# Fitting a nanobody to a FadR family regulator

A surface that mixes charged, polar and oily side chains poses a chemical problem: a binder must cover the oily ones while compensating the others for the water they lose. Here that surface belongs to a FadR family transcriptional regulator from Marinilactibacillus psychrotolerans, and the binder is a nanobody.

Target sequence: MENKTLVEITTQKILSYIQEHKLQIGDRLPNEFTLAEQLKVSRNTIREATKMLKSRNIIEVKQGSRIFINAKKD

Starting nanobody: QVQLVESGGGLVQAGGSLRLSCTASGRTSDIVKVAWFRQAPGKERDRVSAIILIGGSTWYHDSVKGRFTISRDNAKNTVYLQMNSLKPEDTAVYYCAASENLSARKPEEYDYWGQGTQVTVSS

Folding the sequences together gives this model.
Amino acid sequence: MENKTLVEITTQKILSYIQEHKLQIGDRLPNEFTLAEQLKVSRNTIREATKMLKSRNIIEVKQGSRIFINAKKD
Amino acid sequence: QVQLVESGGGLVQAGGSLRLSCTASGRTSDIVKVAWFRQAPGKERDRVSAIILIGGSTWYHDSVKGRFTISRDNAKNTVYLQMNSLKPEDTAVYYCAASENLSARKPEEYDYWGQGTQVTVSS
């Protein structure tokens, strides 16, 4: 087992959430507060995980902390 | 840290079919896009098809639309390329590639590559 940061683990939990709930491109994720509660991590940890997911072009965050799976087509 | 292995290539007559498989192993949880590329002798590596593993959205190059189908078996960590109505111009080495970035399109934007499998379509 490799040593992973809490942020990296949280990023993978969010990806697993997307897969388990069968979310698709363009779908909305729970907000950061709800994700923090559901994944049992601090809101700061969620915020850092969402920054990583944004840098990988997997999500976008719109005004009002609304989180969407990136809908950009090939 | 991620290994991709292609299989299913071979020699087939024009009009025939082949199914390519790409099986991933290792740290596959961060992969979000898989694509098939092909390279004929003297040509650049061109993207043939792609699948976004979030939701399963697919893309096809115009030269293969209606003939090729990309699909995924989640339980087997495997992506398939079903190739029907093959033509001699489909002859190439086919590569599976994977990315942790959802916007990957060009070959240099893919993080992991297989060794390639030869597809030869004879007339």
């Amino acid at each position: 087992m490799e040593n992973k940061t809490l942020v990296e683990i949280t990023t993978q939990k969010i990806l697993s959430y997307i897969q388990e709930h069968k979310l698709q491109i363009g779908d909305r994720l729970p907000n950061e507060f709800t994700l923090a509660e559901q994944l049992k991590v601090s809101r700061n940890t969620i915020r850092e995980a969402t920054k990583m997911l944004k840098s990988r072009n997997i999500i976008e965050v719109k005004q009002g902390s609304r989180i969407f799976i990136n809908a950009k087509k090939d | 840290q991620v290994q991709l292995v292609e299989s299913g290539g071979g020699l087939v007559q024009a009009g025939g079919s082949l199914r390519l498989s790409c099986t991933a192993s290792g740290r596959t949880s961060d992969i979000v896009k898989v694509a098939w590329f092909r390279q004929a002798p003297g040509k650049e590596r061109d993207r043939v098809s792609a699948i976004i593993l979030i939701g399963g959205s697919t893309w096809y190059h115009d030269s293969v639309k209606g003939r090729f189908t990309i699909s995924r078996d989640n339980a087997k960590n495997t992506v398939y390329l079903q190739m029907n109505s093959l033509k001699p111009e489909d002859t190439a080495v086919y590569y599976c590639a994977a990315s942790e970035n959802l916007s990957a399109r060009k070959p240099e934007e893919y993080d992991y590559w297989g060794q390639g499998t030869q597809v030869t379509v004879s007339s």

Nothing here is measured in a lab; all structures and outcomes come from computer prediction. Numbering runs sequentially along each chain, not by an antibody scheme. Every substitution is in the nanobody, and each variant is compared with the parent, the best design so far.

## 1. Positions 100 and 104

Problem: In CDR3, E100 makes a backbone hydrogen bond with the target's R56, and A104 grazes its D74. What follows from E to Y at position 100 and A to R at position 104?

Solution: Binding is predicted to weaken greatly. The variant has no reliable placement on the target, so contacts cannot explain the loss.

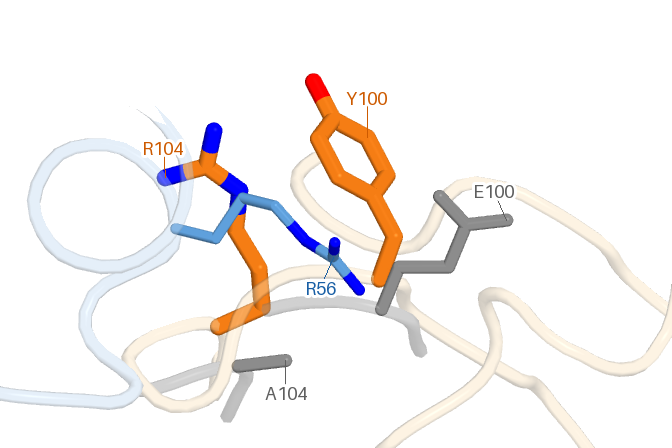
E to Y at position 100 and A to R at position 104 near the target's R56, with old side chains gray, new ones orange and target residues blue. Here and below, any dashes link polar atoms that lie close in one sampled model; a bond that most other predictions lack is treated as absent in the text.

## 2. Positions 27 and 32

Problem: In CDR1, R27 forms a salt bridge with the target's E2, and V32 rests against its I58. How do R to K at position 27 and V to T at position 32 fare?

Solution: The predicted loss is large, and the binding geometry becomes uncertain. Threonine may be too polar beside isoleucine, though lysine could also be responsible.

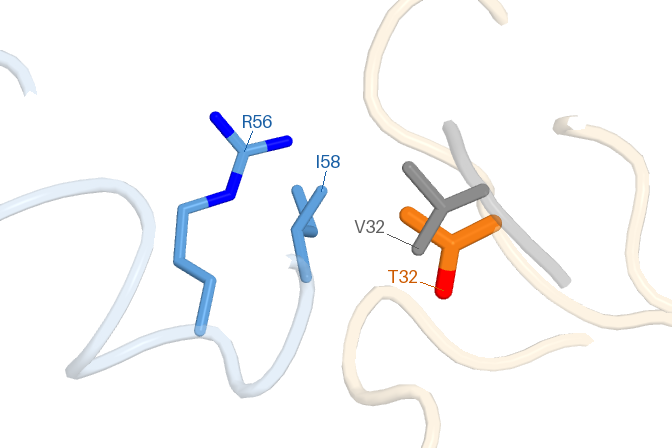
V to T at position 32, with the target's R56 and I58.

## 3. Positions 101 and 102

Problem: N101 hydrogen-bonds to the target's N57 and touches R56; L102 contacts N57 and I58 and pairs backbones with R56. What about N to S at position 101 and L to F at position 102?

Solution: They are predicted to weaken binding sharply, leaving no dependable arrangement. This stretch may demand a close fit.

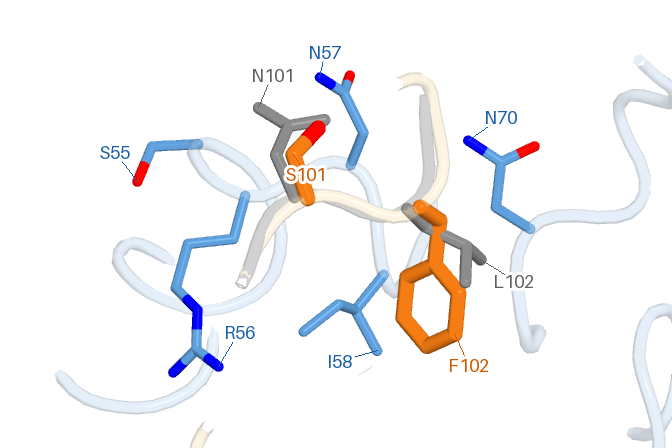
N to S at position 101 and L to F at position 102, overlaid on the parent's pose, near the target's R56, N57 and I58.

## 4. Positions 30 and 100

Problem: D30 hydrogen-bonds to the target's Q12 and forms a salt bridge with R56, with which both D30 and E100 make backbone hydrogen bonds. What do D to G at position 30 and E to D at position 100 do?

Solution: A large predicted loss follows, with no trustworthy complex. Removing the carboxylate at 30 is a plausible cause.

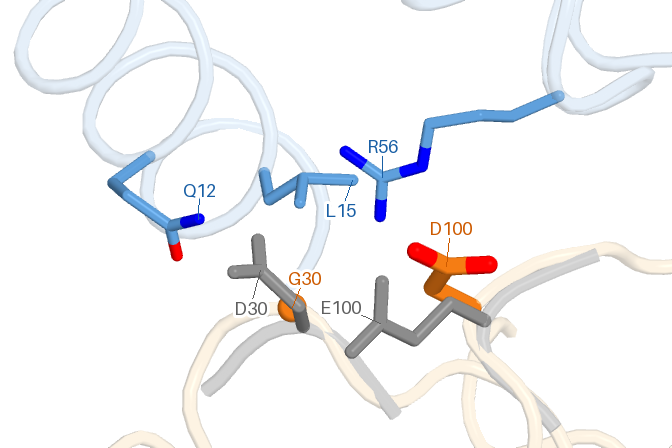
D to G at position 30 and E to D at position 100, with the target's Q12, L15 and R56.

## 5. Positions 52 and 57

Problem: In CDR2, I52 lies against the target's I25, which S57 only brushes. What comes of I to Y at position 52 and S to D at position 57?

Solution: The pair is predicted to strengthen binding, and this variant becomes the parent. Y52 keeps the I25 contact and reaches the target's D74, hydrogen-bonding to its side chain and backbone. The nanobody's D57 forms a salt bridge with the target's K73. Both plausibly suit this charged end of the target.

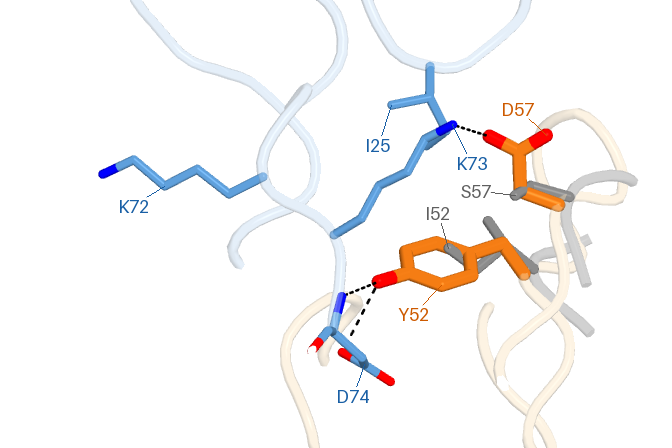
I to Y at position 52 and S to D at position 57, with the target's I25, K73 and D74.

## 6. Positions 30 and 54

Problem: D30 links the target's Q12 and R56, while I54 contacts its I69. How does binding respond to D to H at position 30 and I to F at position 54?

Solution: It is predicted to weaken. H30 merely touches Q12, and F54 moves to the target's I18 and Q19. The nanobody's E100 takes up a salt bridge with R56, apparently without compensating.

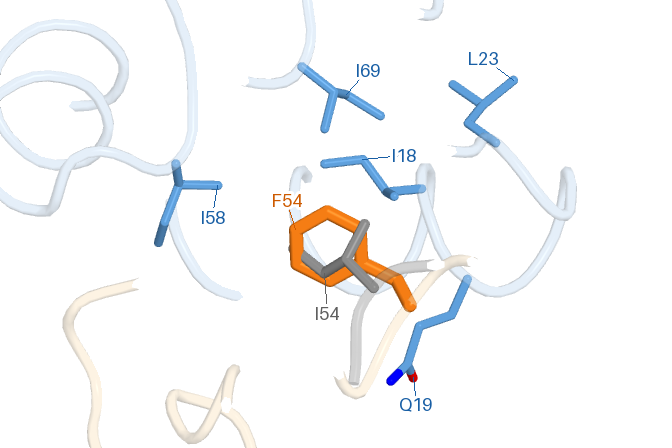
I to F at position 54, with the target's I18, Q19 and I69.

## 7. Positions 102 and 103

Problem: L102 covers the target's I58 and pairs backbones with R56; S103 touches its N57. What about L to G at position 102 and S to K at position 103?

Solution: The predicted loss is steep. G102 keeps the backbone bond but leaves I58, K103 reaches the target's K72, and Y52 loses its hydrogen bonds to D74. Lost hydrophobic contact and neighboring positive charges may both hurt.

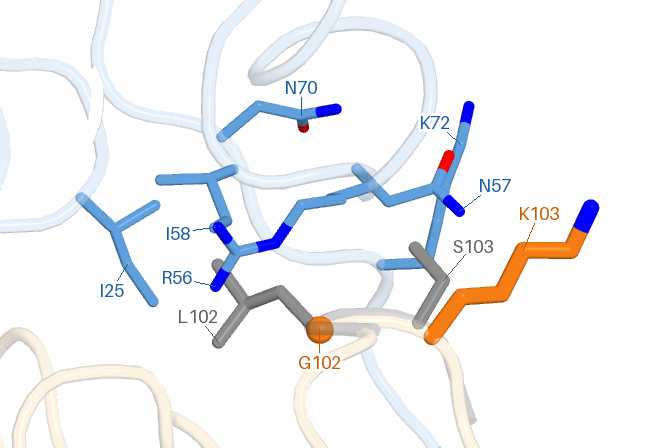
L to G at position 102 and S to K at position 103, with the target's N57, I58 and K72.

## 8. Positions 30 and 104

Problem: D30 bonds to the target's Q12 and R56, and A104 skims its D74. What follows from D to Y at position 30 and A to R at position 104?

Solution: Binding is predicted to weaken greatly, and no convincing placement emerges. Losing the acid beside R56 may again matter, but R104 also appeared in an earlier loss.

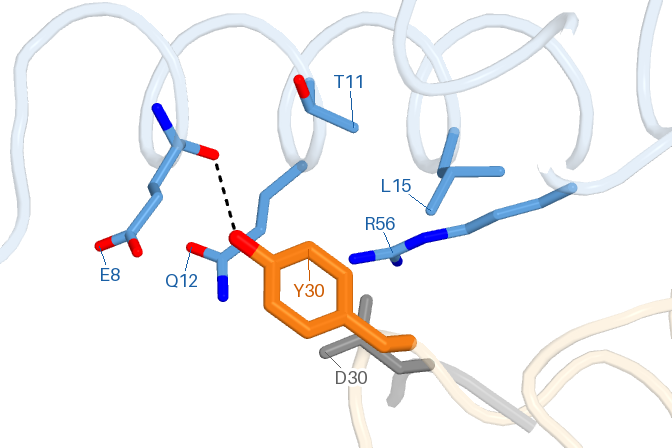
D to Y at position 30, with the target's Q12, L15 and R56.

## 9. Positions 52 and 103

Problem: Y52 touches the target's I25 and hydrogen-bonds to its D74; S103 meets its N57. How do Y to L at position 52 and S to M at position 103 fare?

Solution: Predicted binding is essentially unchanged, and the parent stays. L52 retains only I25, and the salt bridge to K73 disappears. M103 adds contact with the target's K72, and I54 with its I18, perhaps offsetting those losses.

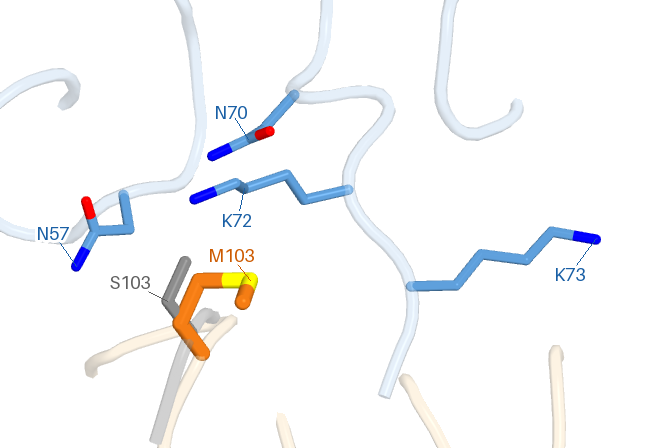
S to M at position 103, with the target's N57 and K72.

## 10. Positions 55 and 105

Problem: G55 grazes the target's L23 and Q24. R105 forms a salt bridge with its D74 and hydrogen-bonds to the K73 backbone. What do G to S at position 55 and R to K at position 105 do?

Solution: They bring a large predicted loss and an unresolved binding geometry. Keeping a positive charge at 105 is not enough here; the loop may need glycine's flexibility at 55.

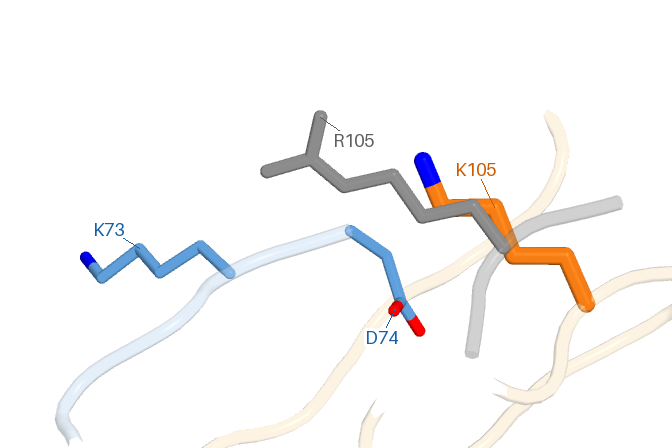
R to K at position 105, with the target's K73 and D74.

## 11. Positions 52 and 55

Problem: Y52 engages the target's I25 and D74, while G55 sits at the edge of its L23 and Q24. What comes of Y to N at position 52 and G to N at position 55?

Solution: Binding is predicted to weaken sharply. N52 makes no lasting contact, N55 touches I25, and D30 loses its salt bridge to the target's R56. That distant change suggests the whole nanobody shifts.

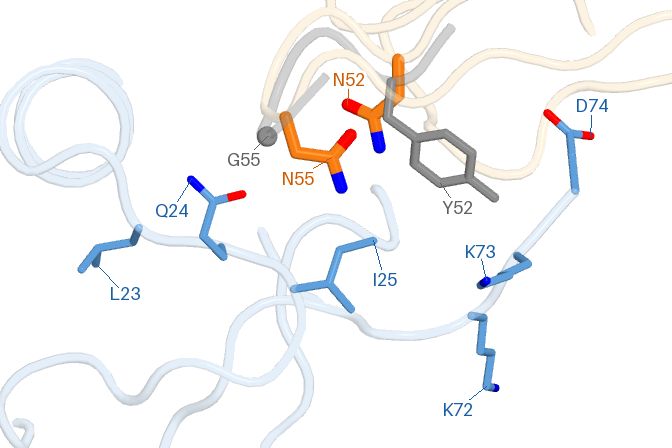
Y to N at position 52 and G to N at position 55, with the target's Q24, I25 and D74.

## 12. Positions 29 and 105

Problem: S29 hydrogen-bonds to the target's Q12, and R105 holds its K73 and D74. What about S to R at position 29 and R to P at position 105?

Solution: The result is a large predicted loss. R29 only brushes the target's L15, P105 scarcely reaches D74, and the nanobody's W59 loses D74 too. Both regions seem to loosen.

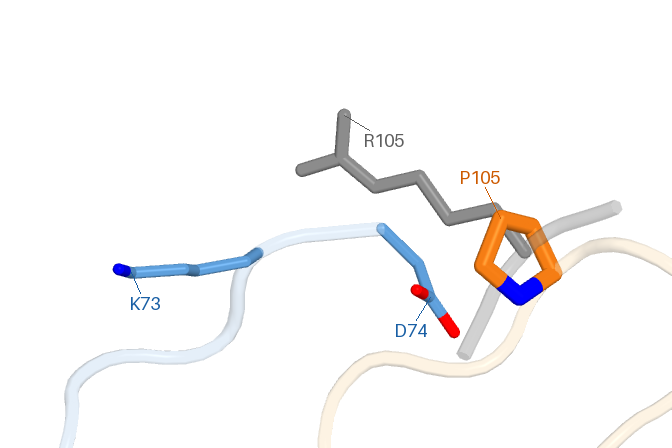
R to P at position 105, with the target's K73 and D74.

## 13. Positions 52 and 59

Problem: Y52 and W59 both lie against the target's D74, and Y52 also hydrogen-bonds to it and touches I25. What follows from Y to I at position 52 and W to L at position 59?

Solution: Predicted binding holds about level, so the parent remains. Both new side chains rest on the target's K73, whose backbone gains a hydrogen bond from the nanobody's K33. This end of the target seems to accept alternative arrangements.

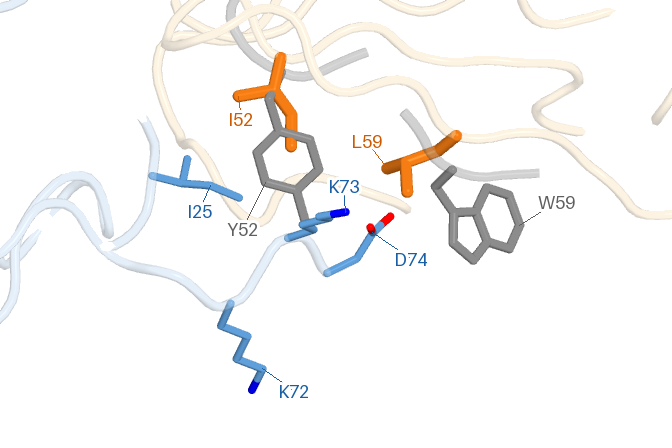
Y to I at position 52 and W to L at position 59, with the target's I25, K73 and D74.

## 14. Positions 103 and 105

Problem: S103 touches the target's N57, and R105 bonds to its K73 and D74. How do S to R at position 103 and R to H at position 105 fare?

Solution: They are predicted to weaken binding. R103 brings positive charge close to the target's K72, H105 hardly reaches D74, and W59 loses that contact. Repulsion and poorer packing may both contribute.

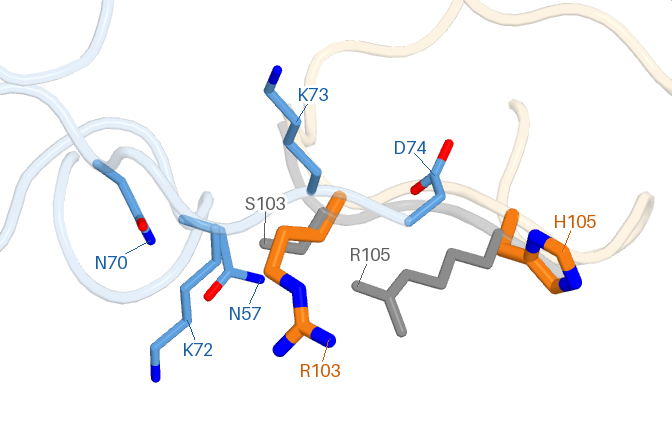
S to R at position 103 and R to H at position 105, with the target's N57, K72 and D74.

## 15. Positions 27 and 101

Problem: R27 pairs with the target's E2 but lies near its positive K4; N101 hydrogen-bonds to its N57. What do R to Q at position 27 and N to R at position 101 do?

Solution: A large loss is predicted, without a reliable complex to inspect. Glutamine cannot form the salt bridge, and R101 might be repelled by the target's R56.

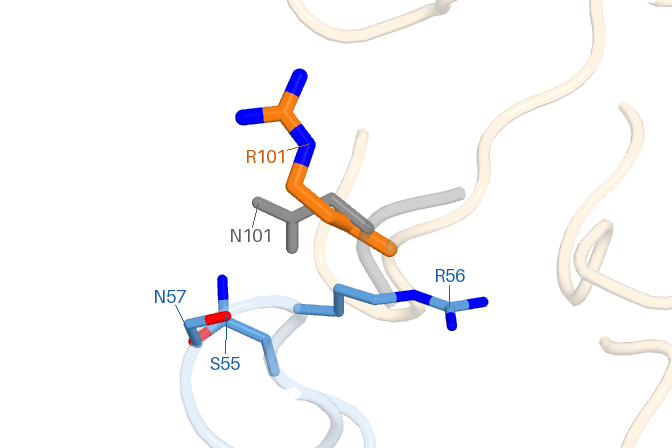
N to R at position 101, with the target's S55, R56 and N57.

## 16. Positions 29 and 104

Problem: S29 hydrogen-bonds to the target's Q12, and A104 just reaches its D74. What comes of S to R at position 29 and A to N at position 104?

Solution: Binding is predicted to weaken greatly. R29 lies against Q12 but near the target's K4, and N104 finds no stable partner. Positive charge probably suits position 29 poorly.

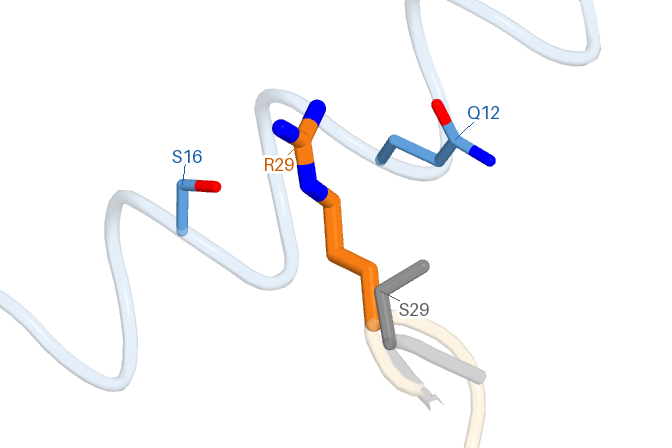
S to R at position 29, with the target's Q12 and S16.

## 17. Positions 29 and 105

Problem: S29 bonds to the target's Q12, and R105 to its K73 and D74. What about S to I at position 29 and R to Y at position 105?

Solution: This is a predicted gain, and the variant becomes the parent. I29 nestles against the target's Q12 and L15, Y105 lies against D74, and I54 gains contact with I18. Better packing apparently outweighs the lost polar bonds, though neither substitution can be credited alone.

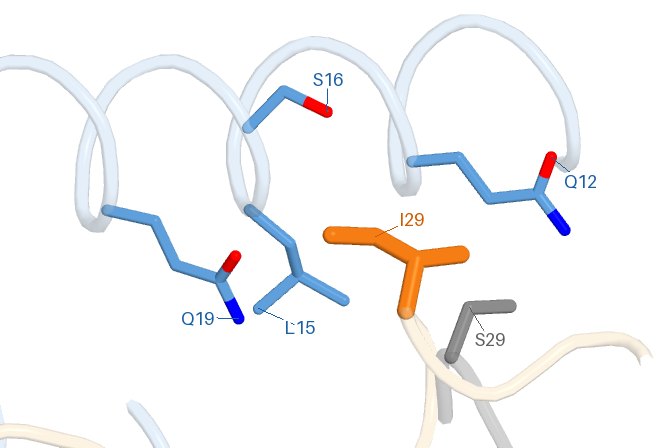
S to I at position 29, with the target's Q12 and L15.

## 18. Positions 52 and 101

Problem: Y52 hydrogen-bonds to the target's D74; N101 touches its R56 and hydrogen-bonds to N57. What follows from Y to V at position 52 and N to Y at position 101?

Solution: The predicted loss is large, and the placement uncertain. Since variants with leucine or isoleucine at 52 hold level, position 101 is the likelier cause.

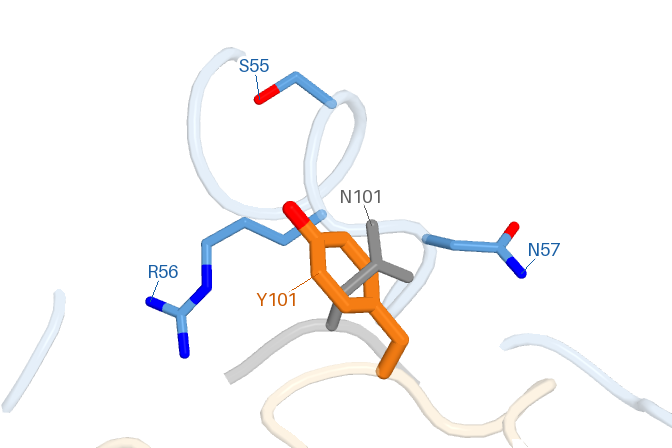
N to Y at position 101, with the target's S55, R56 and N57.

## What this target wants

The best design is variant 17, carrying I29, Y52, D57 and Y105. It is predicted to bind much more strongly than the starting nanobody, with moderate confidence in the modelled interface.

Final nanobody: QVQLVESGGGLVQAGGSLRLSCTASGRTIDIVKVAWFRQAPGKERDRVSAIYLIGGDTWYHDSVKGRFTISRDNAKNTVYLQMNSLKPEDTAVYYCAASENLSAYKPEEYDYWGQGTQVTVSS

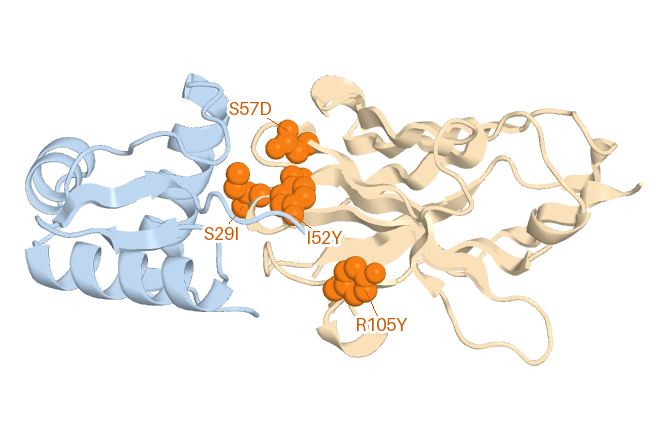
The final complex, with the target pale blue, the nanobody pale orange and the changed side chains as orange spheres.

Substitutions always come in pairs here, so individual preferences are inferences. The predictions favor keeping the nanobody's acidic D30 against the target's Q12 and R56, and its E100, N101 and L102 along the target's R56 to I58, with a small amide at 101 and an aliphatic side chain at 102. They also favor R27 opposite the target's E2, and hydrophobic residues at 29, 32 and 54 facing its L15, I58, I18 and I69.

The target's K73 and D74 allow more variety. The best design meets K73 with D57 and surrounds D74 with basic K33 and R47 and aromatic Y52, W59 and Y105, although aliphatic residues can serve at 52 and 59.

The predictions argue against positive charge at 29 or 103, near the target's K4 and K72, and against enlarging the nanobody's G55 or A104.